# Nanobody variants against a HicB-like antitoxin

The target is the HicB-like antitoxin of toxin-antitoxin system domain-containing protein.

Target sequence: MKNYRFSVVIEKDRDGYFAFCPELQGCYTQGDTYEEALENVEDAISLHVKDILEAGEELPEVEFISLTSLEVAV

Starting nanobody, numbered sequentially rather than by an antibody scheme: EVQLVESGGGLVQPGGSLRLSCAASGFSFSISPMSWVRQAPGKGLEWIGRIFVGKAIKYNPSLKSLVTISRDNSKNTLYLQMNSLRAEDTATYYCARNDPDQPREPMAFDIWGQGTTVTVSS

Here is the predicted structure of the unmutated complex.
Amino acid sequence: MKNYRFSVVIEKDRDGYFAFCPELQGCYTQGDTYEEALENVEDAISLHVKDILEAGEELPEVEFISLTSLEVAV
Amino acid sequence: EVQLVESGGGLVQPGGSLRLSCAASGFSFSISPMSWVRQAPGKGLEWIGRIFVGKAIKYNPSLKSLVTISRDNSKNTLYLQMNSLRAEDTATYYCARNDPDQPREPMAFDIWGQGTTVTVSS
Repeated sequence: MKNYRFSVVIEKDRDGYFAFCPELQGCYTQGDTYEEALENVEDAISLHVKDILEAGEELPEVEFISLTSLEVAV
Repeated sequence: EVQLVESGGGLVQPGGSLRLSCAASGFSFSISPMSWVRQAPGKGLEWIGRIFVGKAIKYNPSLKSLVTISRDNSKNTLYLQMNSLRAEDTATYYCARNDPDQPREPMAFDIWGQGTTVTVSS
């Protein structure tokens, strides 16, 4: 058994929550709540991982990822 | 060869129902976000909705009551179910893959089908 680590970015807009995994192309989704978007992106990551492994490919190796949000007043 | 091929269009009476199919090949369909888009004669493109990787689906609010998007990853096929069709639903219907590198751009597509024409008329 092996657990894989992926980063997740969740953004709130007027349509709800947008979630994506930057390490995986096309791995993005939406939800009506933060928790729903997180659950949906976890599901999307799992499908991507399954596809990678079934193709016999290696998963991305990432030692550390940091994502920070900054508020800038103008 | 990367392809999207729509089918199921045709003539339907007002109030009728129609199911469109989009057969995908040449790419990993199950991990691709997909959309349906339509273009009425003489009009611009209208986004119908997007099915994400996994279970999430987002619809154009003005069309949500009329349409249902689904996919069958085992058949590499995207579906559009349309009900209670009206004359204004006459259009060419396209399936498209949302650009995997532009997650914030819902109208960014990198693969298009040729379209299938739906005509709603008595």

All structures and binding effects here are computational predictions, not experimental measurements.

1. The first candidate carries I57T in CDR2, and predicted affinity increases. I57 has no lasting contact with the target, whereas T57 forms a backbone hydrogen bond to target Q30. Since the bond uses the main chain, the smaller, more polar side chain may help indirectly by letting CDR2 settle against the target strand. This candidate becomes the baseline, the design on which further replacements are made.

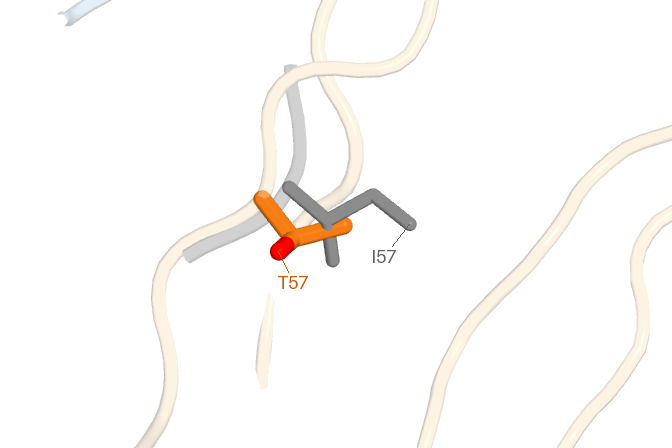
I57T is shown with the old side chain in gray and the new in orange; target residues, blue in close-ups, are too distant to appear here. Only one of the repeated predictions is pictured each time, with dashes for its possible hydrogen bonds; a bond that most other predictions lack is treated as absent in the text.

2. Combining I31L in CDR1 with G54N in CDR2 is predicted to be severely damaging. In the baseline, I31 rests against target helix residues L47, H48 and D51, while G54 grazes target D43 and L47. The candidate cannot be placed reliably, so its contacts are unknown. Altered branching at 31 or added bulk at 54 could disturb the fit.

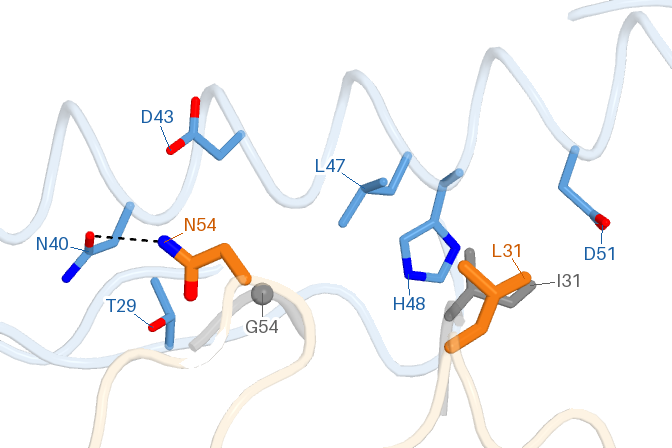
I31L and G54N are shown with target T29, N40, D43, L47, H48 and D51.

3. With R50F in CDR2, the nanobody is less likely to bind, by the model. R50 only brushes target Y28, while F50 packs against it. Pairing aromatic rings is often favorable, so the contacts do not explain the loss. R50 stays.

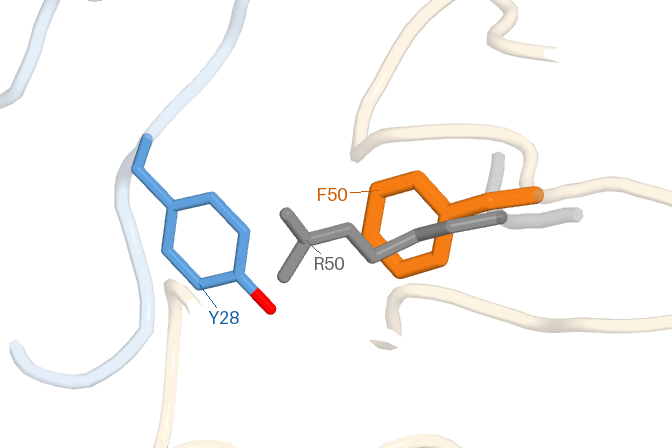
R50F is shown beside target Y28.

4. The CDR1 pair I31T and P33T comes out ahead in the prediction. T31 keeps the packing against target H48 and D51 but gives up L47, and T33 lies against target Y28 as proline did. Elsewhere, binder K58 gains a hydrogen bond to the backbone of target D15. Removing proline's backbone constraint may let the loop sit better, though neither replacement is tested alone. Both enter the baseline.

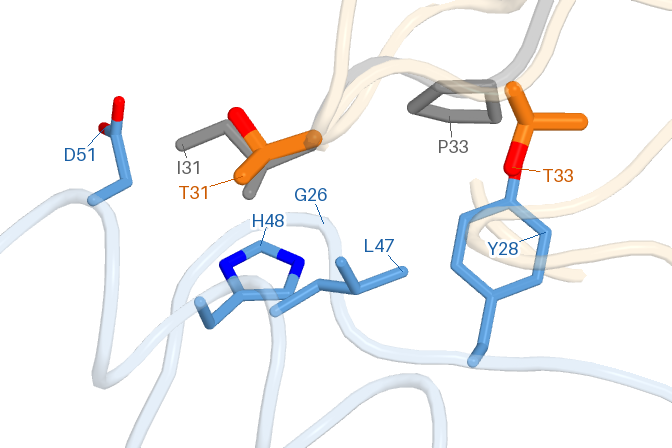
I31T and P33T appear with target G26, Y28, L47, H48 and D51.

5. R50P and K58T in CDR2, together with P103Y in CDR3, are expected to reduce affinity sharply. P50 loses arginine's faint contacts with target Y28 and Q30, and T58 hydrogen-bonds to target Q30 instead of D15. Y103 adds target F20 to proline's partners F18 and Y28, while binder R104 loses its packing on F18. Proline may distort the strand at 50, or tyrosine may crowd R104. None is kept.

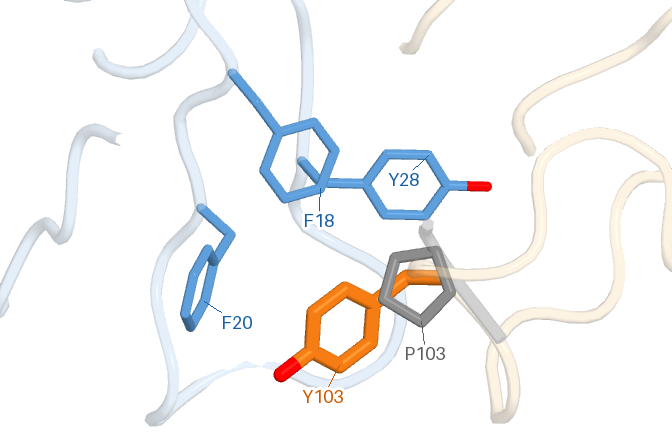
P103Y is shown with target F18, F20 and Y28.

6. This candidate combines S28T in CDR1, A56Y in CDR2 and M107G in CDR3, and predicted affinity decreases. T28 touches target D51 without serine's hydrogen bond. Y56 trades alanine's contact with target N40 for packing on target Q30 and G31 and a hydrogen bond to D32. Binder T31 loses target D51, and binder P103 loses target F18. Position 107 has no stable target contact in either form, though glycine could loosen CDR3. These costs may outweigh the tyrosine's new contacts, and the baseline stands.

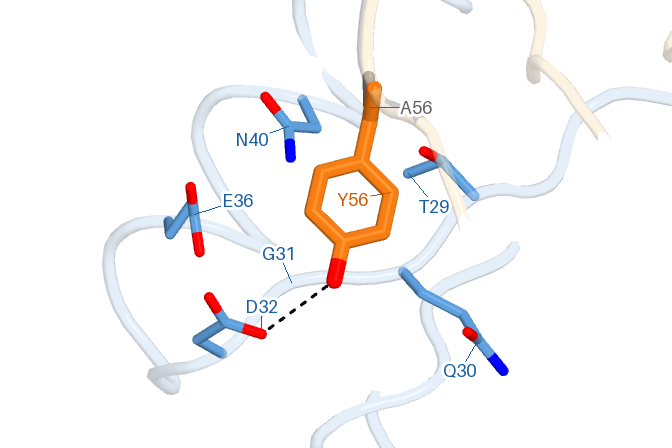
A56Y appears among target T29, Q30, G31, D32, E36 and N40.

7. T31Q comes out behind in the prediction. Glutamine meets target H48 and D51 just as threonine does. Binder S30 gains a hydrogen bond to D51, but binder S28 loses its own, and the bond from binder D101 to target Q25 also goes. The longer side chain may shift how the loops sit, and T31 is retained.

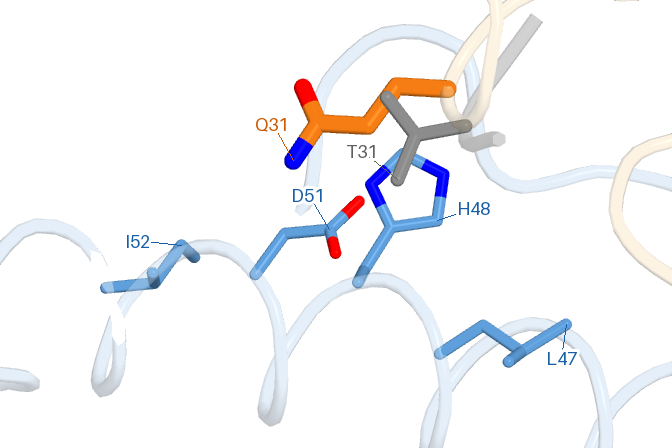
T31Q is shown with target L47, H48, D51 and I52.

8. The replacement T33E makes the nanobody far less likely to bind, by the model. E33 preserves the packing on target Y28 and even adds a hydrogen bond to it, so the contacts alone do not account for this. Partly burying a negative charge may cost more than the bond returns. T33 stays.

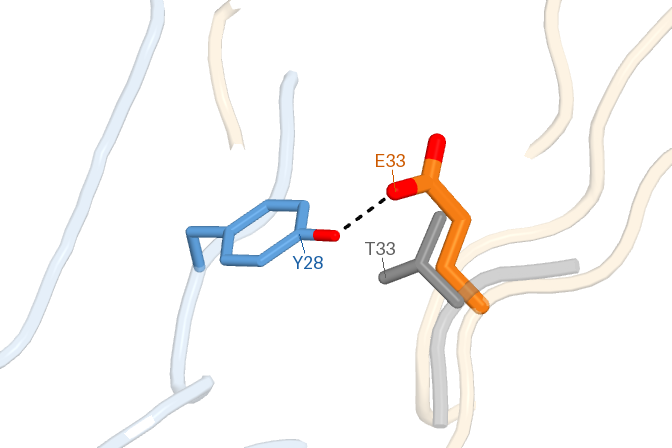
T33E is shown beside target Y28.

9. With T31Y, predicted affinity decreases steeply. Tyrosine still lies against target H48 and D51, but the hydrogen bonds from binder S28 to target D51 and from binder D101 to target Q25 disappear. Glutamine costs the same bonds, which suggests that long or bulky side chains at 31 displace the surrounding interface. The baseline is unchanged.

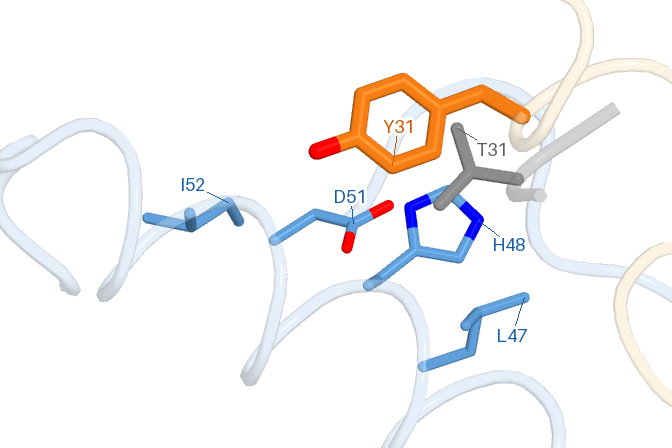
T31Y appears with target L47, H48, D51 and I52.

10. Pairing T31Y with T33P leaves the candidate far behind the baseline in the prediction. The threonines contact target H48 and D51 from position 31 and target Y28 from position 33, but no dependable complex emerges for their replacements. Restoring the starting proline evidently does not rescue the tyrosine, and neither is kept.

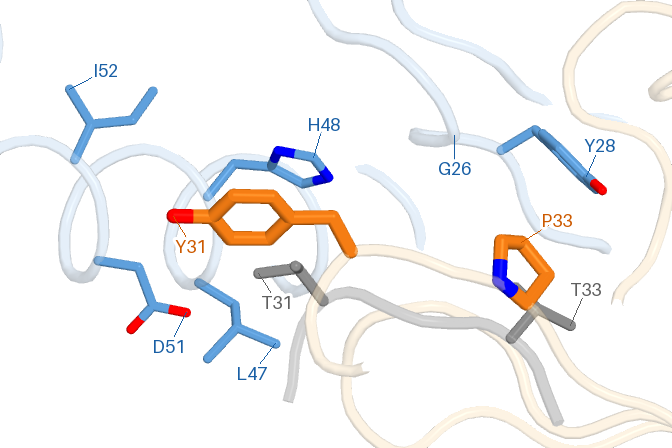
T31Y and T33P are shown with target G26, Y28, L47, H48, D51 and I52.

11. V53W in CDR2 is predicted to be highly damaging. Valine fits against A44 and L47 on the target helix, while the tryptophan candidate has no trustworthy binding arrangement. Both residues are hydrophobic, so the likely problem is too little room for the indole ring. V53 remains.

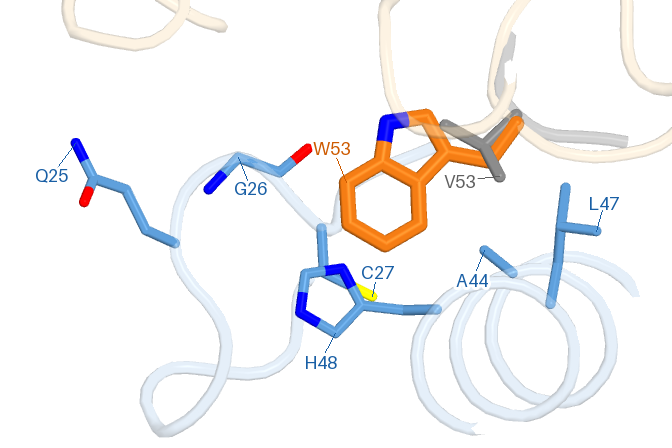
V53W appears with target Q25, G26, C27, A44, L47 and H48.

12. Together, S30R in CDR1 and V53F are expected to reduce affinity greatly. S30 skims target L47 and D51, and V53 sits against target A44 and L47; the new complex is too uncertain to interpret. Another aromatic at 53 fits the idea of limited space, although the arginine may contribute. Both are dropped.

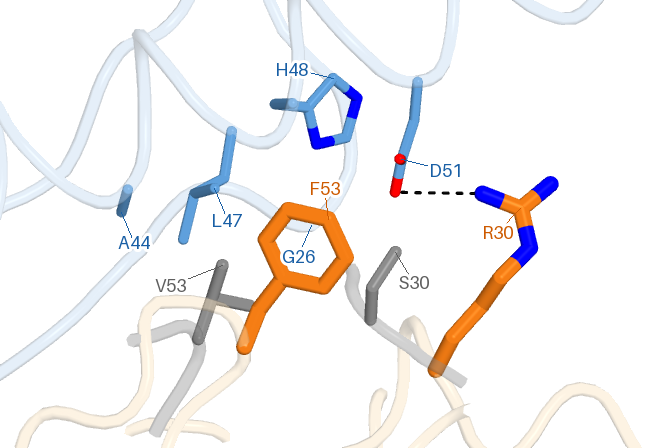
V53F and S30R are shown with target G26, A44, L47, H48 and D51.

13. A candidate with R50Q, K58I and P103Y is much less likely to bind, by the model. Q50 keeps only a light touch on target Y28. I58 grazes target Q30 and cannot make lysine's hydrogen bond to target D15. Y103 retains target F18 and Y28, but binder R104 again loses F18. Candidate 5 shares both Y103 and the loss of K58, making these plausible causes without separating them. The baseline holds.

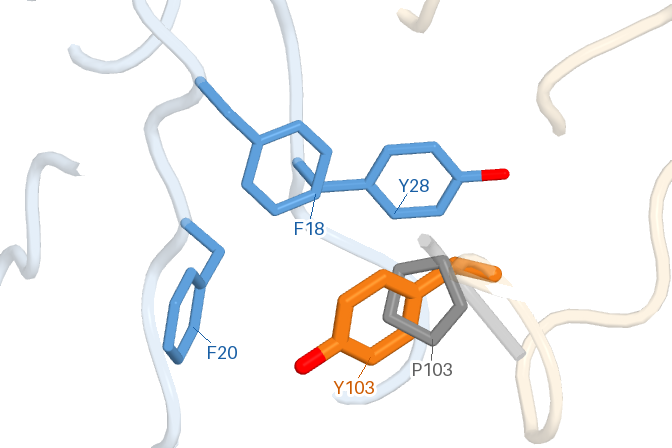
P103Y appears beside target F18, F20 and Y28.

14. The combination of S30I and T31I in CDR1 with D101T in CDR3 is expected to enhance affinity. Where serine hardly reaches target L47 and D51, I30 packs against them. I31, the starting residue, keeps target H48 and D51. T101 gives up aspartate's hydrogen bond to target Q25, and binder P103 loses target F18. More nonpolar surface against the helix may outweigh these losses, though no single replacement can take the credit. All three join the baseline.

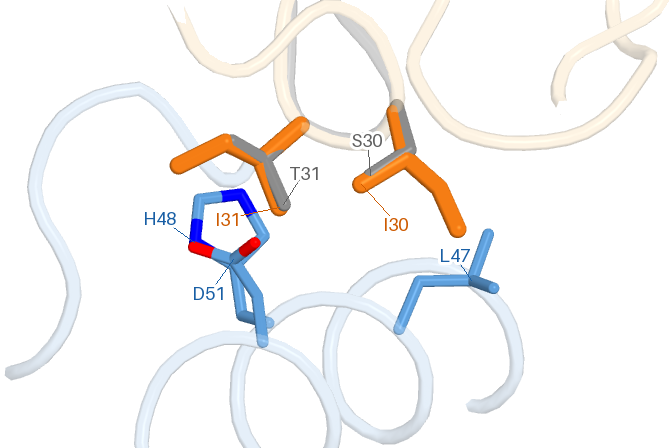
S30I and T31I are shown with target L47, H48 and D51.

15. With G54S, predicted affinity decreases. Glycine lightly touches target D43 and L47, whereas serine hydrogen-bonds to target T29 and rests on N40. Binder I30 loses target D51, and binder K58 exchanges its bond to the backbone of target D15 for a salt bridge with that residue. Even a small side chain may shift this turn, so G54 stays.

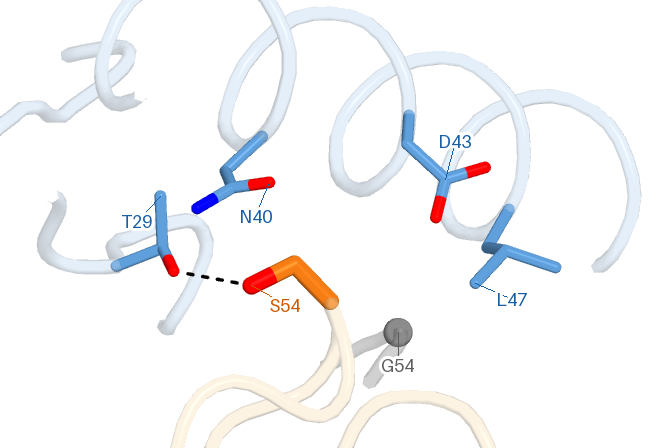
G54S appears with target T29, N40, D43 and L47.

16. V53T is predicted to be tolerated, with about the same outcome as the baseline. Threonine keeps valine's packing against target A44 and L47, and binder A56 gains contact with target N40. Valine and threonine share a small, branched shape, suggesting that size matters more here than strict hydrophobicity. With no clear gain, V53 is kept.

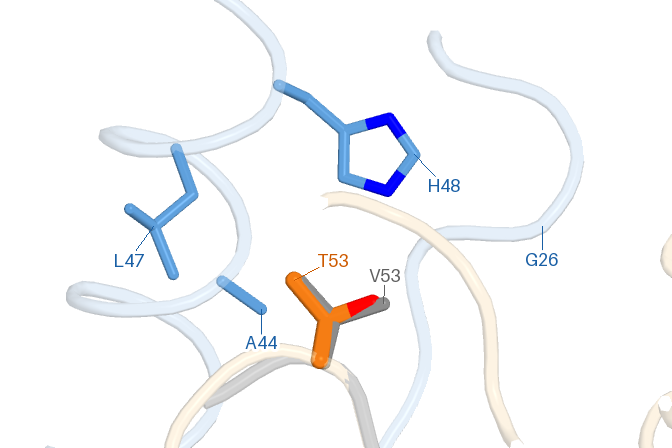
V53T is shown with target G26, A44, L47 and H48.

The best design overall is candidate 14, which differs from the start by S30I, P33T, I57T and D101T. It comes out far ahead of the start in the prediction, and its interface is modelled with moderate confidence.

Final sequence: EVQLVESGGGLVQPGGSLRLSCAASGFSFIISTMSWVRQAPGKGLEWIGRIFVGKATKYNPSLKSLVTISRDNSKNTLYLQMNSLRAEDTATYYCARNDPTQPREPMAFDIWGQGTTVTVSS

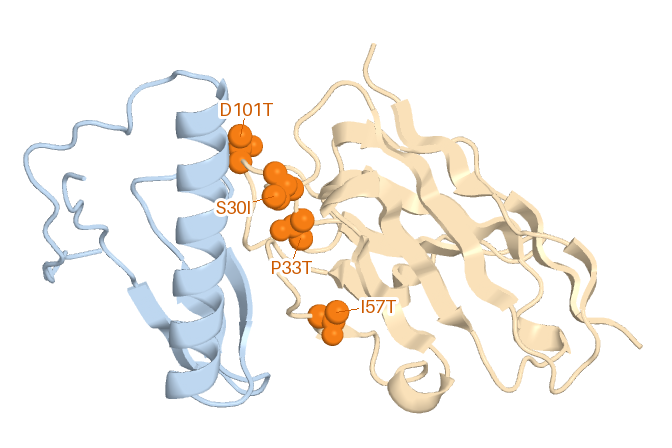
The final complex shows the target in pale blue and the binder in pale orange, with side chains that differ from the start as orange spheres.

Against the target helix bearing A44, L47, H48 and D51, the predictions favor compact binder side chains: a hydrogen-bonding serine at 28, isoleucine at 30, isoleucine or threonine at 31, and valine or threonine at 53, with glycine beside it at 54. On the target strand, binder T33 meets Y28, and the aromatic binder F52, which is never varied, covers Y28, T29 and Q30. Threonine is favored at binder position 57, although its backbone bond is not evident in the final complex. Binder K58 bonds to the backbone of target D15, binder P103 rests on target Y28, and binder R104, also never varied, pairs its positive charge with target E11 while lying against F18.

The predictions disfavor long or aromatic side chains at binder position 31, glutamate at 33, phenylalanine at 50, aromatics at 53 and serine at 54. They also disfavor the combinations that replace R50 and K58 alongside P103Y. Several of these candidates gain a contact and still fall behind, so a new interaction is best judged by what happens to the rest of the interface.